Scientist: The target is a DUF3764 domain-containing protein from Rhodobacterales: MKTQVMTFNISNTFEEWVESFDSHRELQAAAGMMPLFRGPHEDDPQKVCVVIQVEDDAKLAAFMAENEASILESGHLLHTTESNTYL

The starting design is a 93-residue minibinder: SEEISEEDFDDIAAIIEVLESMAEVIEEAEARVKEEGDELSPKERASLEFIIFIINMLINVLEDDGESMDPETRRELLKALPDFMRRLKEMLQ

Here is the predicted structure of the unmutated complex.
């Protein structure tokens, strides 16, 4: 079980992004992922932090590879993504 | 060396060699997004950024856990890689 802390910018409003993120909760759970936190930066609502527990890094990678359209439609600007993993 | 076939999925050394050969392609793709991103259509930019992100993520997972990973899990991860690599090369031509 690992905890990933991710930050990234979005091209949609936070409300639009979070609706998309929350709508995938059952798929995330099926892939062994549990979000612990999601929220905007206090000074920049276009900068988002997600904290998520993952059973396996491979499951997270497979989840993302399988959900290209949803990730792109959410507005997640992937080149801005920074991630740190904690045990 | 430029393409991965499904027969190579069980040969981690071959996979690592292909991934190492892609380092320049990934750097070129990242530079293009950074320097020319506004000249790409929104769809092209989004696809390129997604493919770069996914390939980097797959490389990291395979470098960390590839040899010890369950073979079925490794095959599941790798089945998407040839398509992403092909799409990346086509977009950079």
């Amino acid at each position: 079980m690992k905890t990933q802390v991710m930050t990234f910018n979005i091209s949609n409003t936070f409300e639009e992004w979070v609706e998309s993120f929350d709508s995938h909760r059952e798929l995330q759970a099926a892939a062994g992922m549990m979000p612990l936190f999601r929220g905007p930066h206090e000074d920049d609502p276009q900068k988002v932090c997600v904290v998520i527990q993952v059973e396996d890094d491979a499951k997270l990678a497979a989840f993302m590879a399988e959900n290209e359209a949803s990730i792109l439609e959410s507005g997640h600007l992937l080149h801005t993504t920074e991630s740190n993993t904690y045990l | 060396s430029e393409e991965i076939s499904e027969e190579d999925f069980d040969d981690i050394a071959a996979i690592i060699e292909v991934l190492e050969s892609m380092a320049e392609v990934i750097e070129e793709a990242e530079a293009r997004v950074k320097e020319e991103g506004d000249e790409l259509s929104p769809k092209e930019r989004a696809s390129l950024e997604f493919i770069i992100f996914i390939i980097n993520m797959l490389i990291n997972v395979l470098e960390d856990d590839g040899e010890s990973m369950d073979p079925e899990t490794r095959r599941e991860l790798l089945k998407a890689l040839p398509d992403f690599m092909r799409r990346l090369k086509e977009m950079l031509q």

Where do they meet?

Colleague: Binder helices 2 and 3 cover a mostly helical, largely nonpolar surface. It runs from target A58, A61 and A65 past M64 to L72, L78 and H79, with acidic D57, E66 and E68 alongside. All structures and outcomes here are computed predictions, unverified by measurement. Each design mutates the template, meaning the best binder so far.

Scientist: Does E49S/F50L/F53H favour or disfavour binding?

Colleague: It is predicted to disfavour binding strongly. In the template's helix 2, E49 hydrogen-bonds to target H79, while F50 and F53 cover target M64, I71, L72 and L78. The variant cannot be placed reliably, perhaps because its side chains fit that patch poorly.

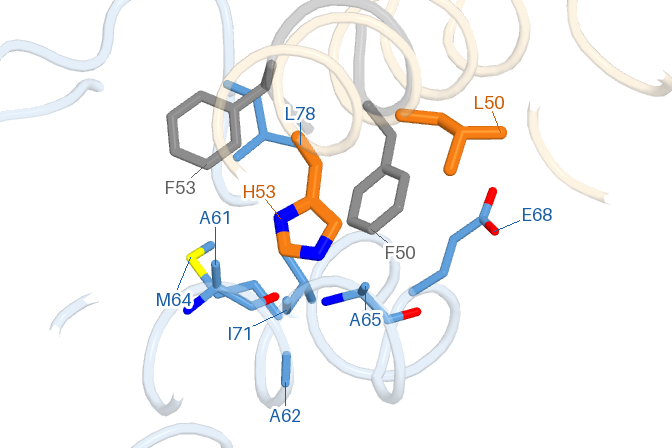
F53H and F50L overlaid on the template's pose near target M64, I71 and L78, with old side chains gray, new ones orange and target residues blue. Each close-up shows one of several predicted models, with close polar atoms joined by dashes; the description keeps to bonds found in a majority of the models.

Scientist: Would R32K/F50Y stabilise or destabilise the complex?

Colleague: The modelled complex is greatly destabilised. R32, in binder helix 1, has no lasting target contact, and tyrosine adds only a hydroxyl to F50. No dependable arrangement emerges, and the old contacts don't explain why.

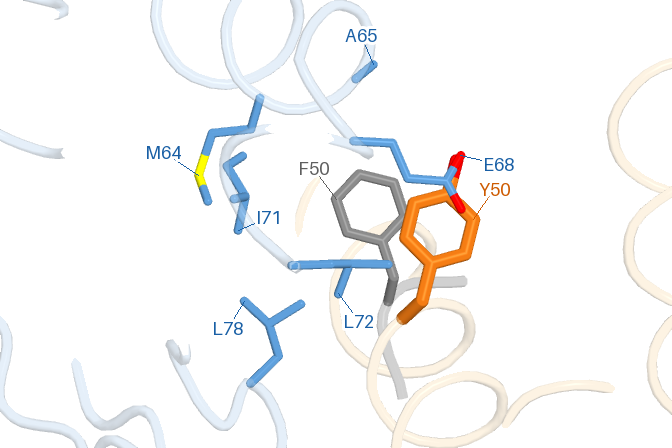
F50Y overlaid on the template's pose, with target E68, I71, L72 and L78.

Scientist: What is your opinion of F53T/L58K against the template?

Colleague: Predicted binding is far poorer, with no clear docking position. Threonine removes a ring from target M64, L78 and T81, while lysine adds charge where helix 2 grazed target A61. Either could disrupt nonpolar packing.

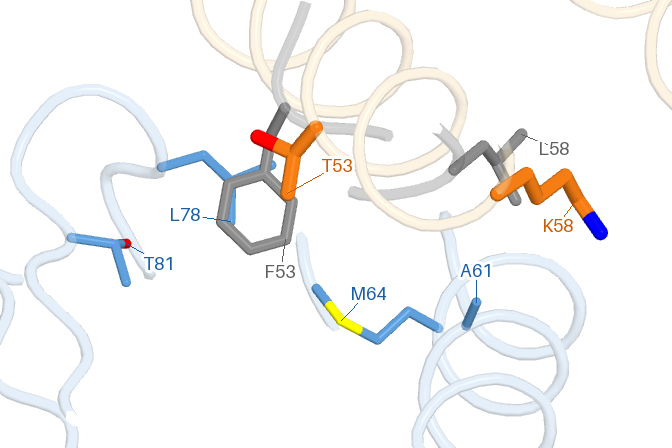
F53T and L58K with target A61, M64, L78 and T81.

Scientist: Would M69Y/L77V raise or lower binding?

Colleague: Lower it sharply, the prediction says. Binder M69, in a loop, and L77, in helix 3, both rest on target A58, and L77 also reaches A61. A bulky ring and a shorter branch may fit badly there, but the variant's placement is uncertain.

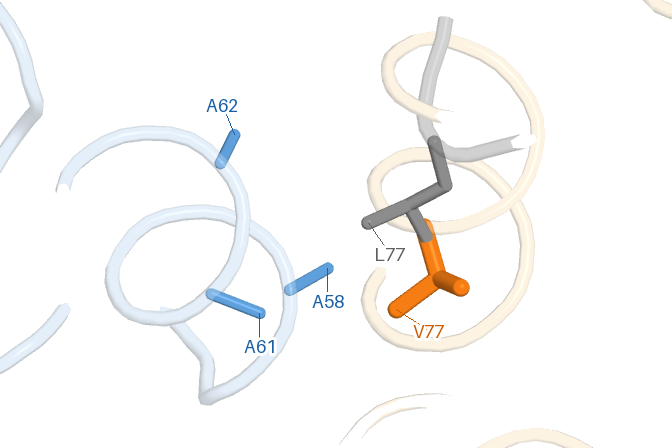
L77V with target A58, A61 and A62.

Scientist: Would the binder bind better or worse after E49D/F53W?

Colleague: Much worse, as modelled. Aspartate may fall short of target H79, and tryptophan may crowd target M64 and L78. Without a trustworthy structure, both remain guesses.

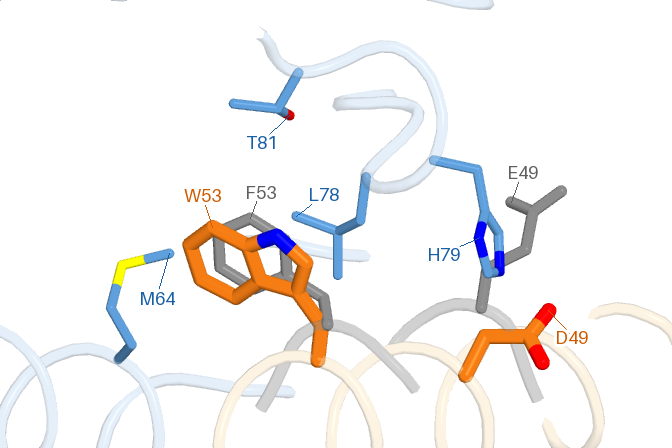
F53W and E49D with target M64, L78, H79 and T81.

Scientist: What would you anticipate from F50Y/L77E?

Colleague: A decline in predicted binding. Binder Y50 keeps the ring's packing and hydrogen-bonds to the backbone of target M64, but E77 leaves target A58 and A61, which offer a charge little. The binder shifts, losing R87's salt bridge to target E68 and bringing its D8 and D11 near the similarly charged target D56.

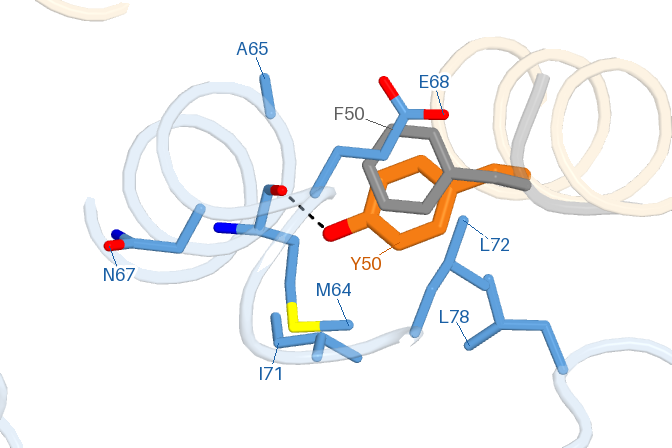
F50Y with target M64, E68, I71, L72 and L78.

Scientist: Is E49F/V61S/L77V favourable or unfavourable for binding?

Colleague: Very unfavourable in the model, which finds no convincing fit. Phenylalanine cannot make E49's hydrogen bond to target H79, serine replaces helix 2's valine against target D57 and A58, and binder position 77 loses reach. Their effects can't be separated.

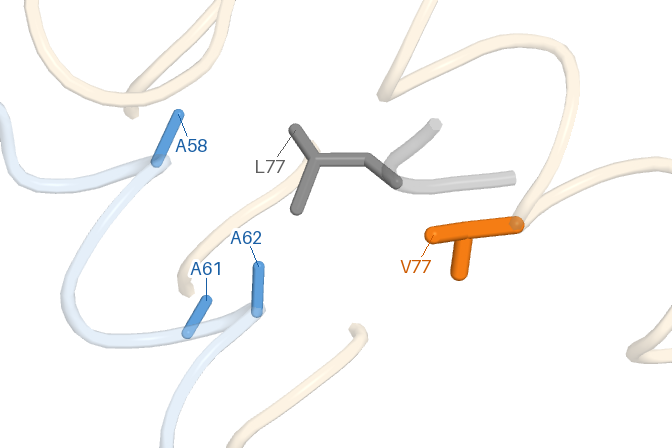
L77V overlaid on the template's pose, with target A58, A61 and A62.

Scientist: How would F53L/L77A affect the complex's stability?

Colleague: It is expected to fall steeply, and the binder's position becomes unclear. Both side chains stay nonpolar but shrink, one over target M64 and L78, the other over target A58 and A61. This suggests that shape matters as well as hydrophobicity.

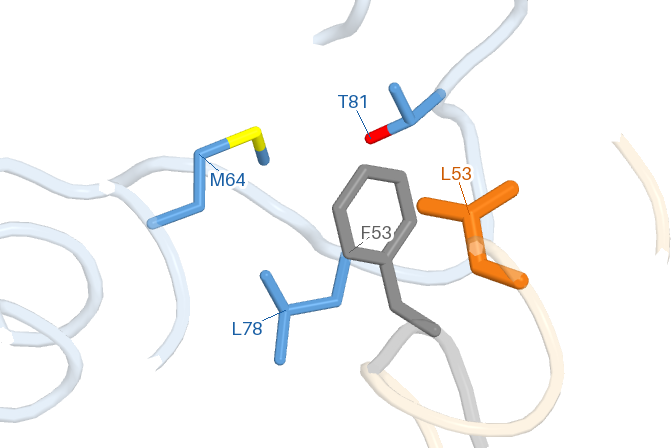
F53L with target M64, L78 and T81.

Scientist: In your view, does F50M/M57Y bind more strongly or more poorly than the template?

Colleague: Far more poorly, by prediction. A flexible chain replaces the ring against target I71 and L72, while a rigid ring replaces helix 2's methionine against target A61 and M64. Crowding at binder position 57 is plausible, though no reliable structure shows it.

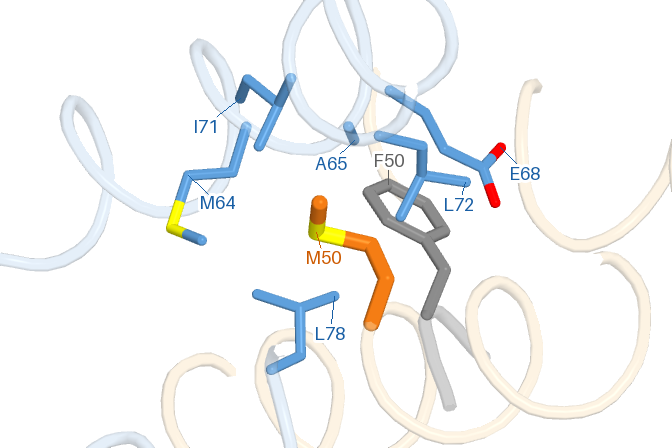
F50M with target E68, I71, L72 and L78.

Scientist: Would binding rise or fall with L58F/T73I/F84Y?

Colleague: Computed binding falls a long way. Binder positions 58 and 73 previously only brushed the target. Now F58 meets target A61 and A65, and helix 3's I73 meets target A58 and K59. Binder Y84 stays on target A65, while F50 loses target I71. These contacts don't explain so large a drop.

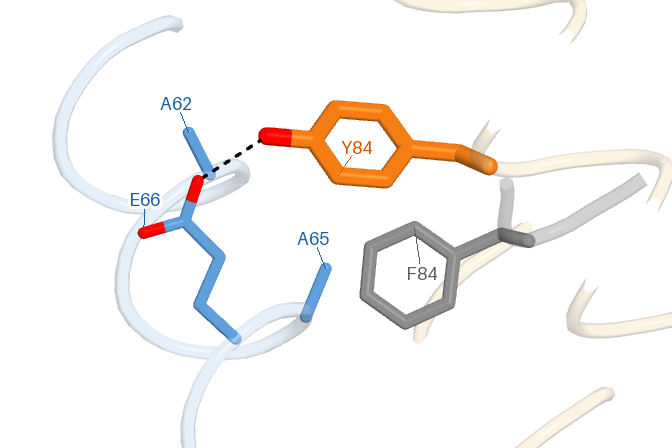
F84Y with target A62, A65 and E66, the old binder overlaid on the new pose.

Scientist: Is binding better or worse with V61Y/T73M?

Colleague: Far worse, according to the model. Binder Y61 still touches target D57 and A58, but M73 finds no steady partner. The binder moves, possibly to accommodate the ring. Its E7 gains a salt bridge to target K59, but F84 and R87 lose target A65 and E68, and its D8 and D11 approach target D56.

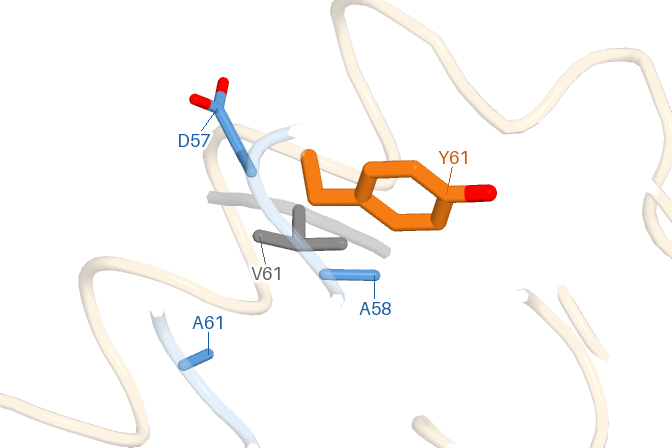
V61Y with target D57, A58 and A61.

Scientist: What outcome would you expect from E76Q/R87N?

Colleague: A large predicted decline, with no settled placement. In helix 3, glutamine removes a negative charge near target E66, while asparagine gives up the salt bridge to target E68. The bridge may matter more than the repulsion.

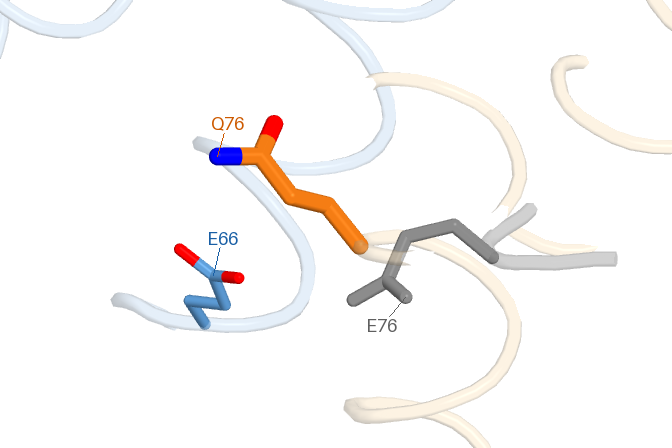
E76Q with target E66.

Scientist: Does I15V/F50Y favour or disfavour binding?

Colleague: It favours predicted binding and becomes the template. Binder Y50 retains the packing against target E68, I71, L72 and L78, adding hydrogen bonds to the backbone of target M64 and A65. Position 15, in helix 1, stays off the interface. Since F50Y fared badly with other partners, tyrosine alone can't take the credit.

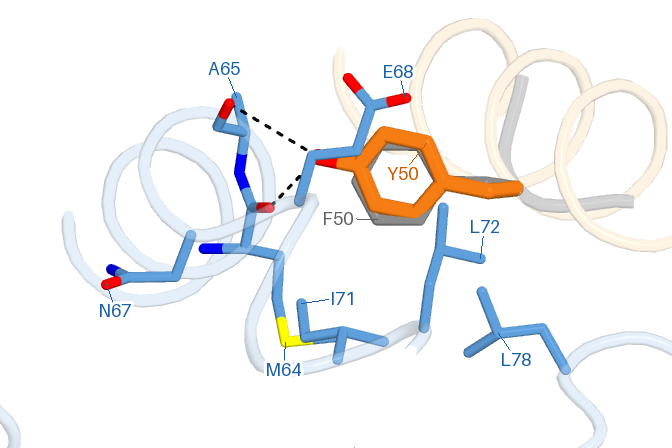
F50Y with target M64, A65, E68, I71, L72 and L78.

Scientist: Would V18F/Y50N stabilise or destabilise the complex?

Colleague: The modelled complex is stabilised, and both mutations carry forward. Binder N50 keeps target L78 but trades tyrosine's other contacts for hydrogen bonds to the backbone of target H76 and L78, which a short amide may suit. Binder S47 gains target L72, and I54 exchanges target M64 for E68 and L78. Helix 1's position 18 has no steady contact before or after, so any contribution is probably indirect.

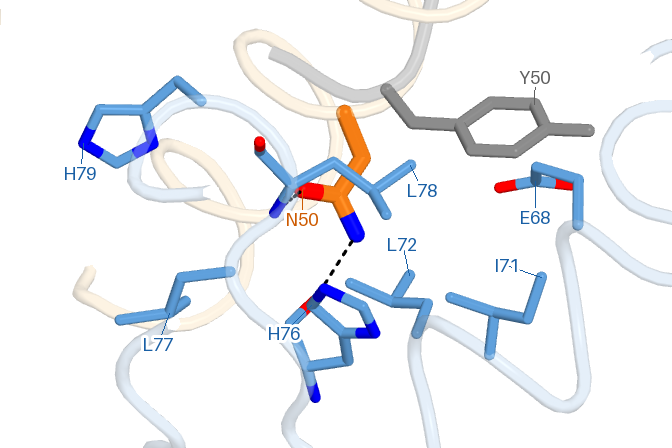
Y50N with target L72, H76, L77 and L78.

Scientist: How do you judge D11N/A14K against the template?

Colleague: It is predicted to bind more poorly. Both binder positions were off the interface. Now loop residue N11 touches target A58, K59 and A62, and helix 1's K14 forms a salt bridge with target E66. However, binder L58 and F84 both lose target A65, which may outweigh the gains.

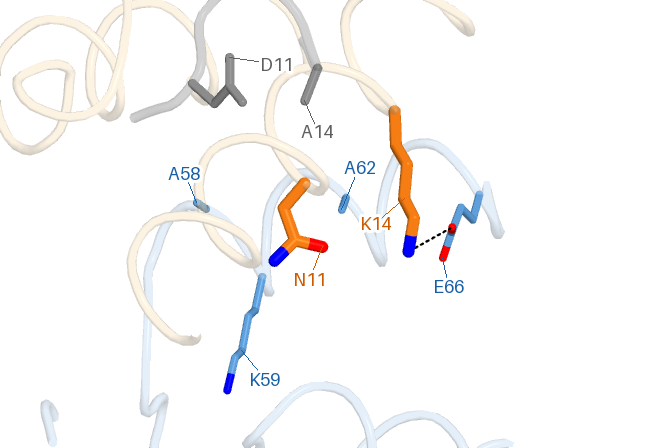
D11N and A14K with target A58, K59, A62 and E66, the old binder overlaid on the new pose.

Scientist: Would A46N/N50Y/N60K raise or lower binding?

Colleague: Lower it, the model suggests. In helix 2, A46 only skimmed the target, whereas N46 takes over the backbone bonds to target H76 and L78. Binder Y50 bonds to target M64's backbone, and position 60 stays out of contact. Binder S47, F53 and I54 lose target L72, L78 and E68 respectively, so the new bonds may cost useful packing.

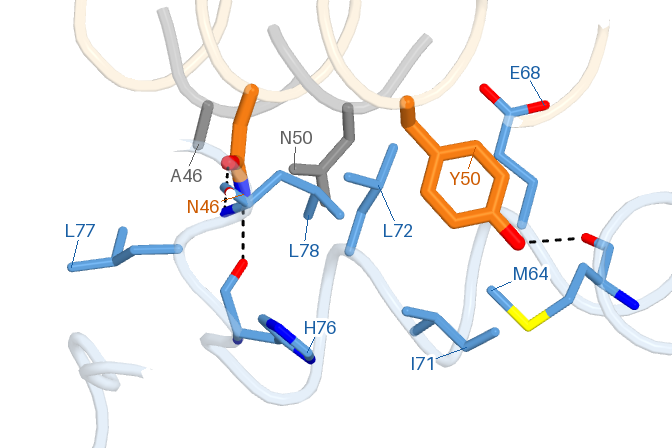
N50Y and A46N with target M64, L72, H76 and L78.

Scientist: Would the binder do better or worse after N50V/L77W?

Colleague: Much worse in predicted binding. Valine touches target E68, L72 and L78 but cannot make asparagine's hydrogen bonds. Tryptophan loses leucine's hold on target A61 and A62, perhaps through bulk. The binder shifts, and its I54 and L58 lose contacts too.

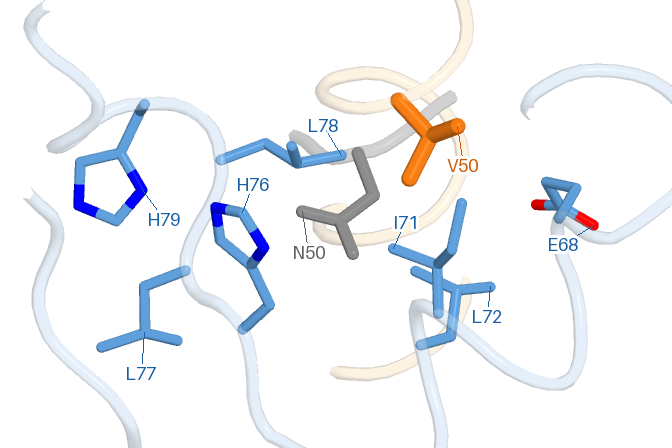
N50V with target E68, L72, H76 and L78.

Scientist: What would you anticipate from D11N/E49Y/L58M?

Colleague: An improvement in computed binding, so all three are kept. Binder Y49 loses glutamate's hydrogen bond but still lies against target H79, a reasonable partner for an aromatic ring. Binder M58 keeps leucine's contact with target A65, and position 11 remains off the interface. Binder I54 and V61 regain target M64 and D57. Packing may be better overall, though no single mutation can be credited.

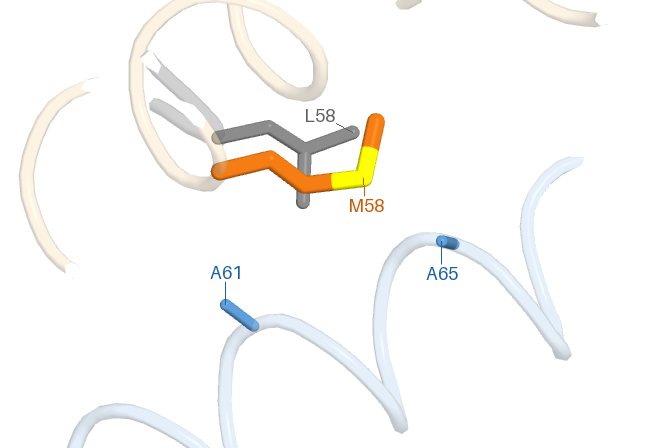
L58M with target A61 and A65.

Scientist: Which design is best overall?

Colleague: That one, which is predicted to bind far better than the start and has a confidently modelled interface. It carries D11N/I15V/V18F/E49Y/F50N/L58M: SEEISEEDFDNIAAVIEFLESMAEVIEEAEARVKEEGDELSPKERASLYNIIFIINMMINVLEDDGESMDPETRRELLKALPDFMRRLKEMLQ

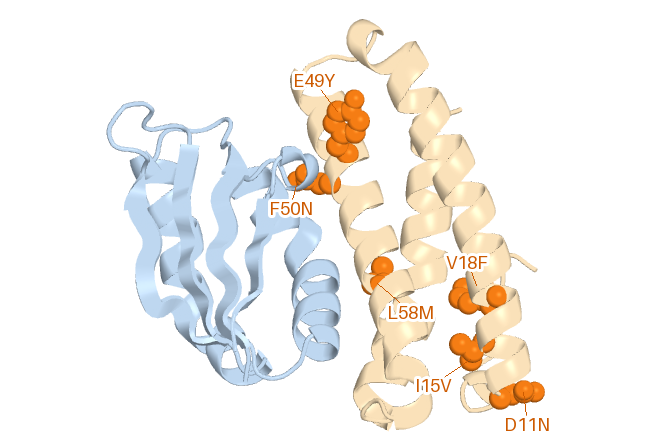
The whole final complex, with the target pale blue, the binder pale orange and side chains that differ from the start as orange spheres.

Scientist: So what does this target want from a binder?

Colleague: The predictions favour a nonpolar face on binder helix 2, with F53, I54, M57, M58 and V61 covering target L78, M64, A65, A61 and A58. Beside it, they favour a small amide at binder position 50, bonding to the backbone of target H76 and L78, and accommodate tyrosine at 49 against target H79. From helix 3, they favour leucine at 77 over target A61 and A62, phenylalanine at 84 over target A65, and a positive charge at 87 for target E68.

They disfavour designs that replace binder F53 or L77, put tyrosine at 57 or 61, or surrender the R87 salt bridge, although each of these changes came with others. They also caution against adding contacts at the expense of existing packing.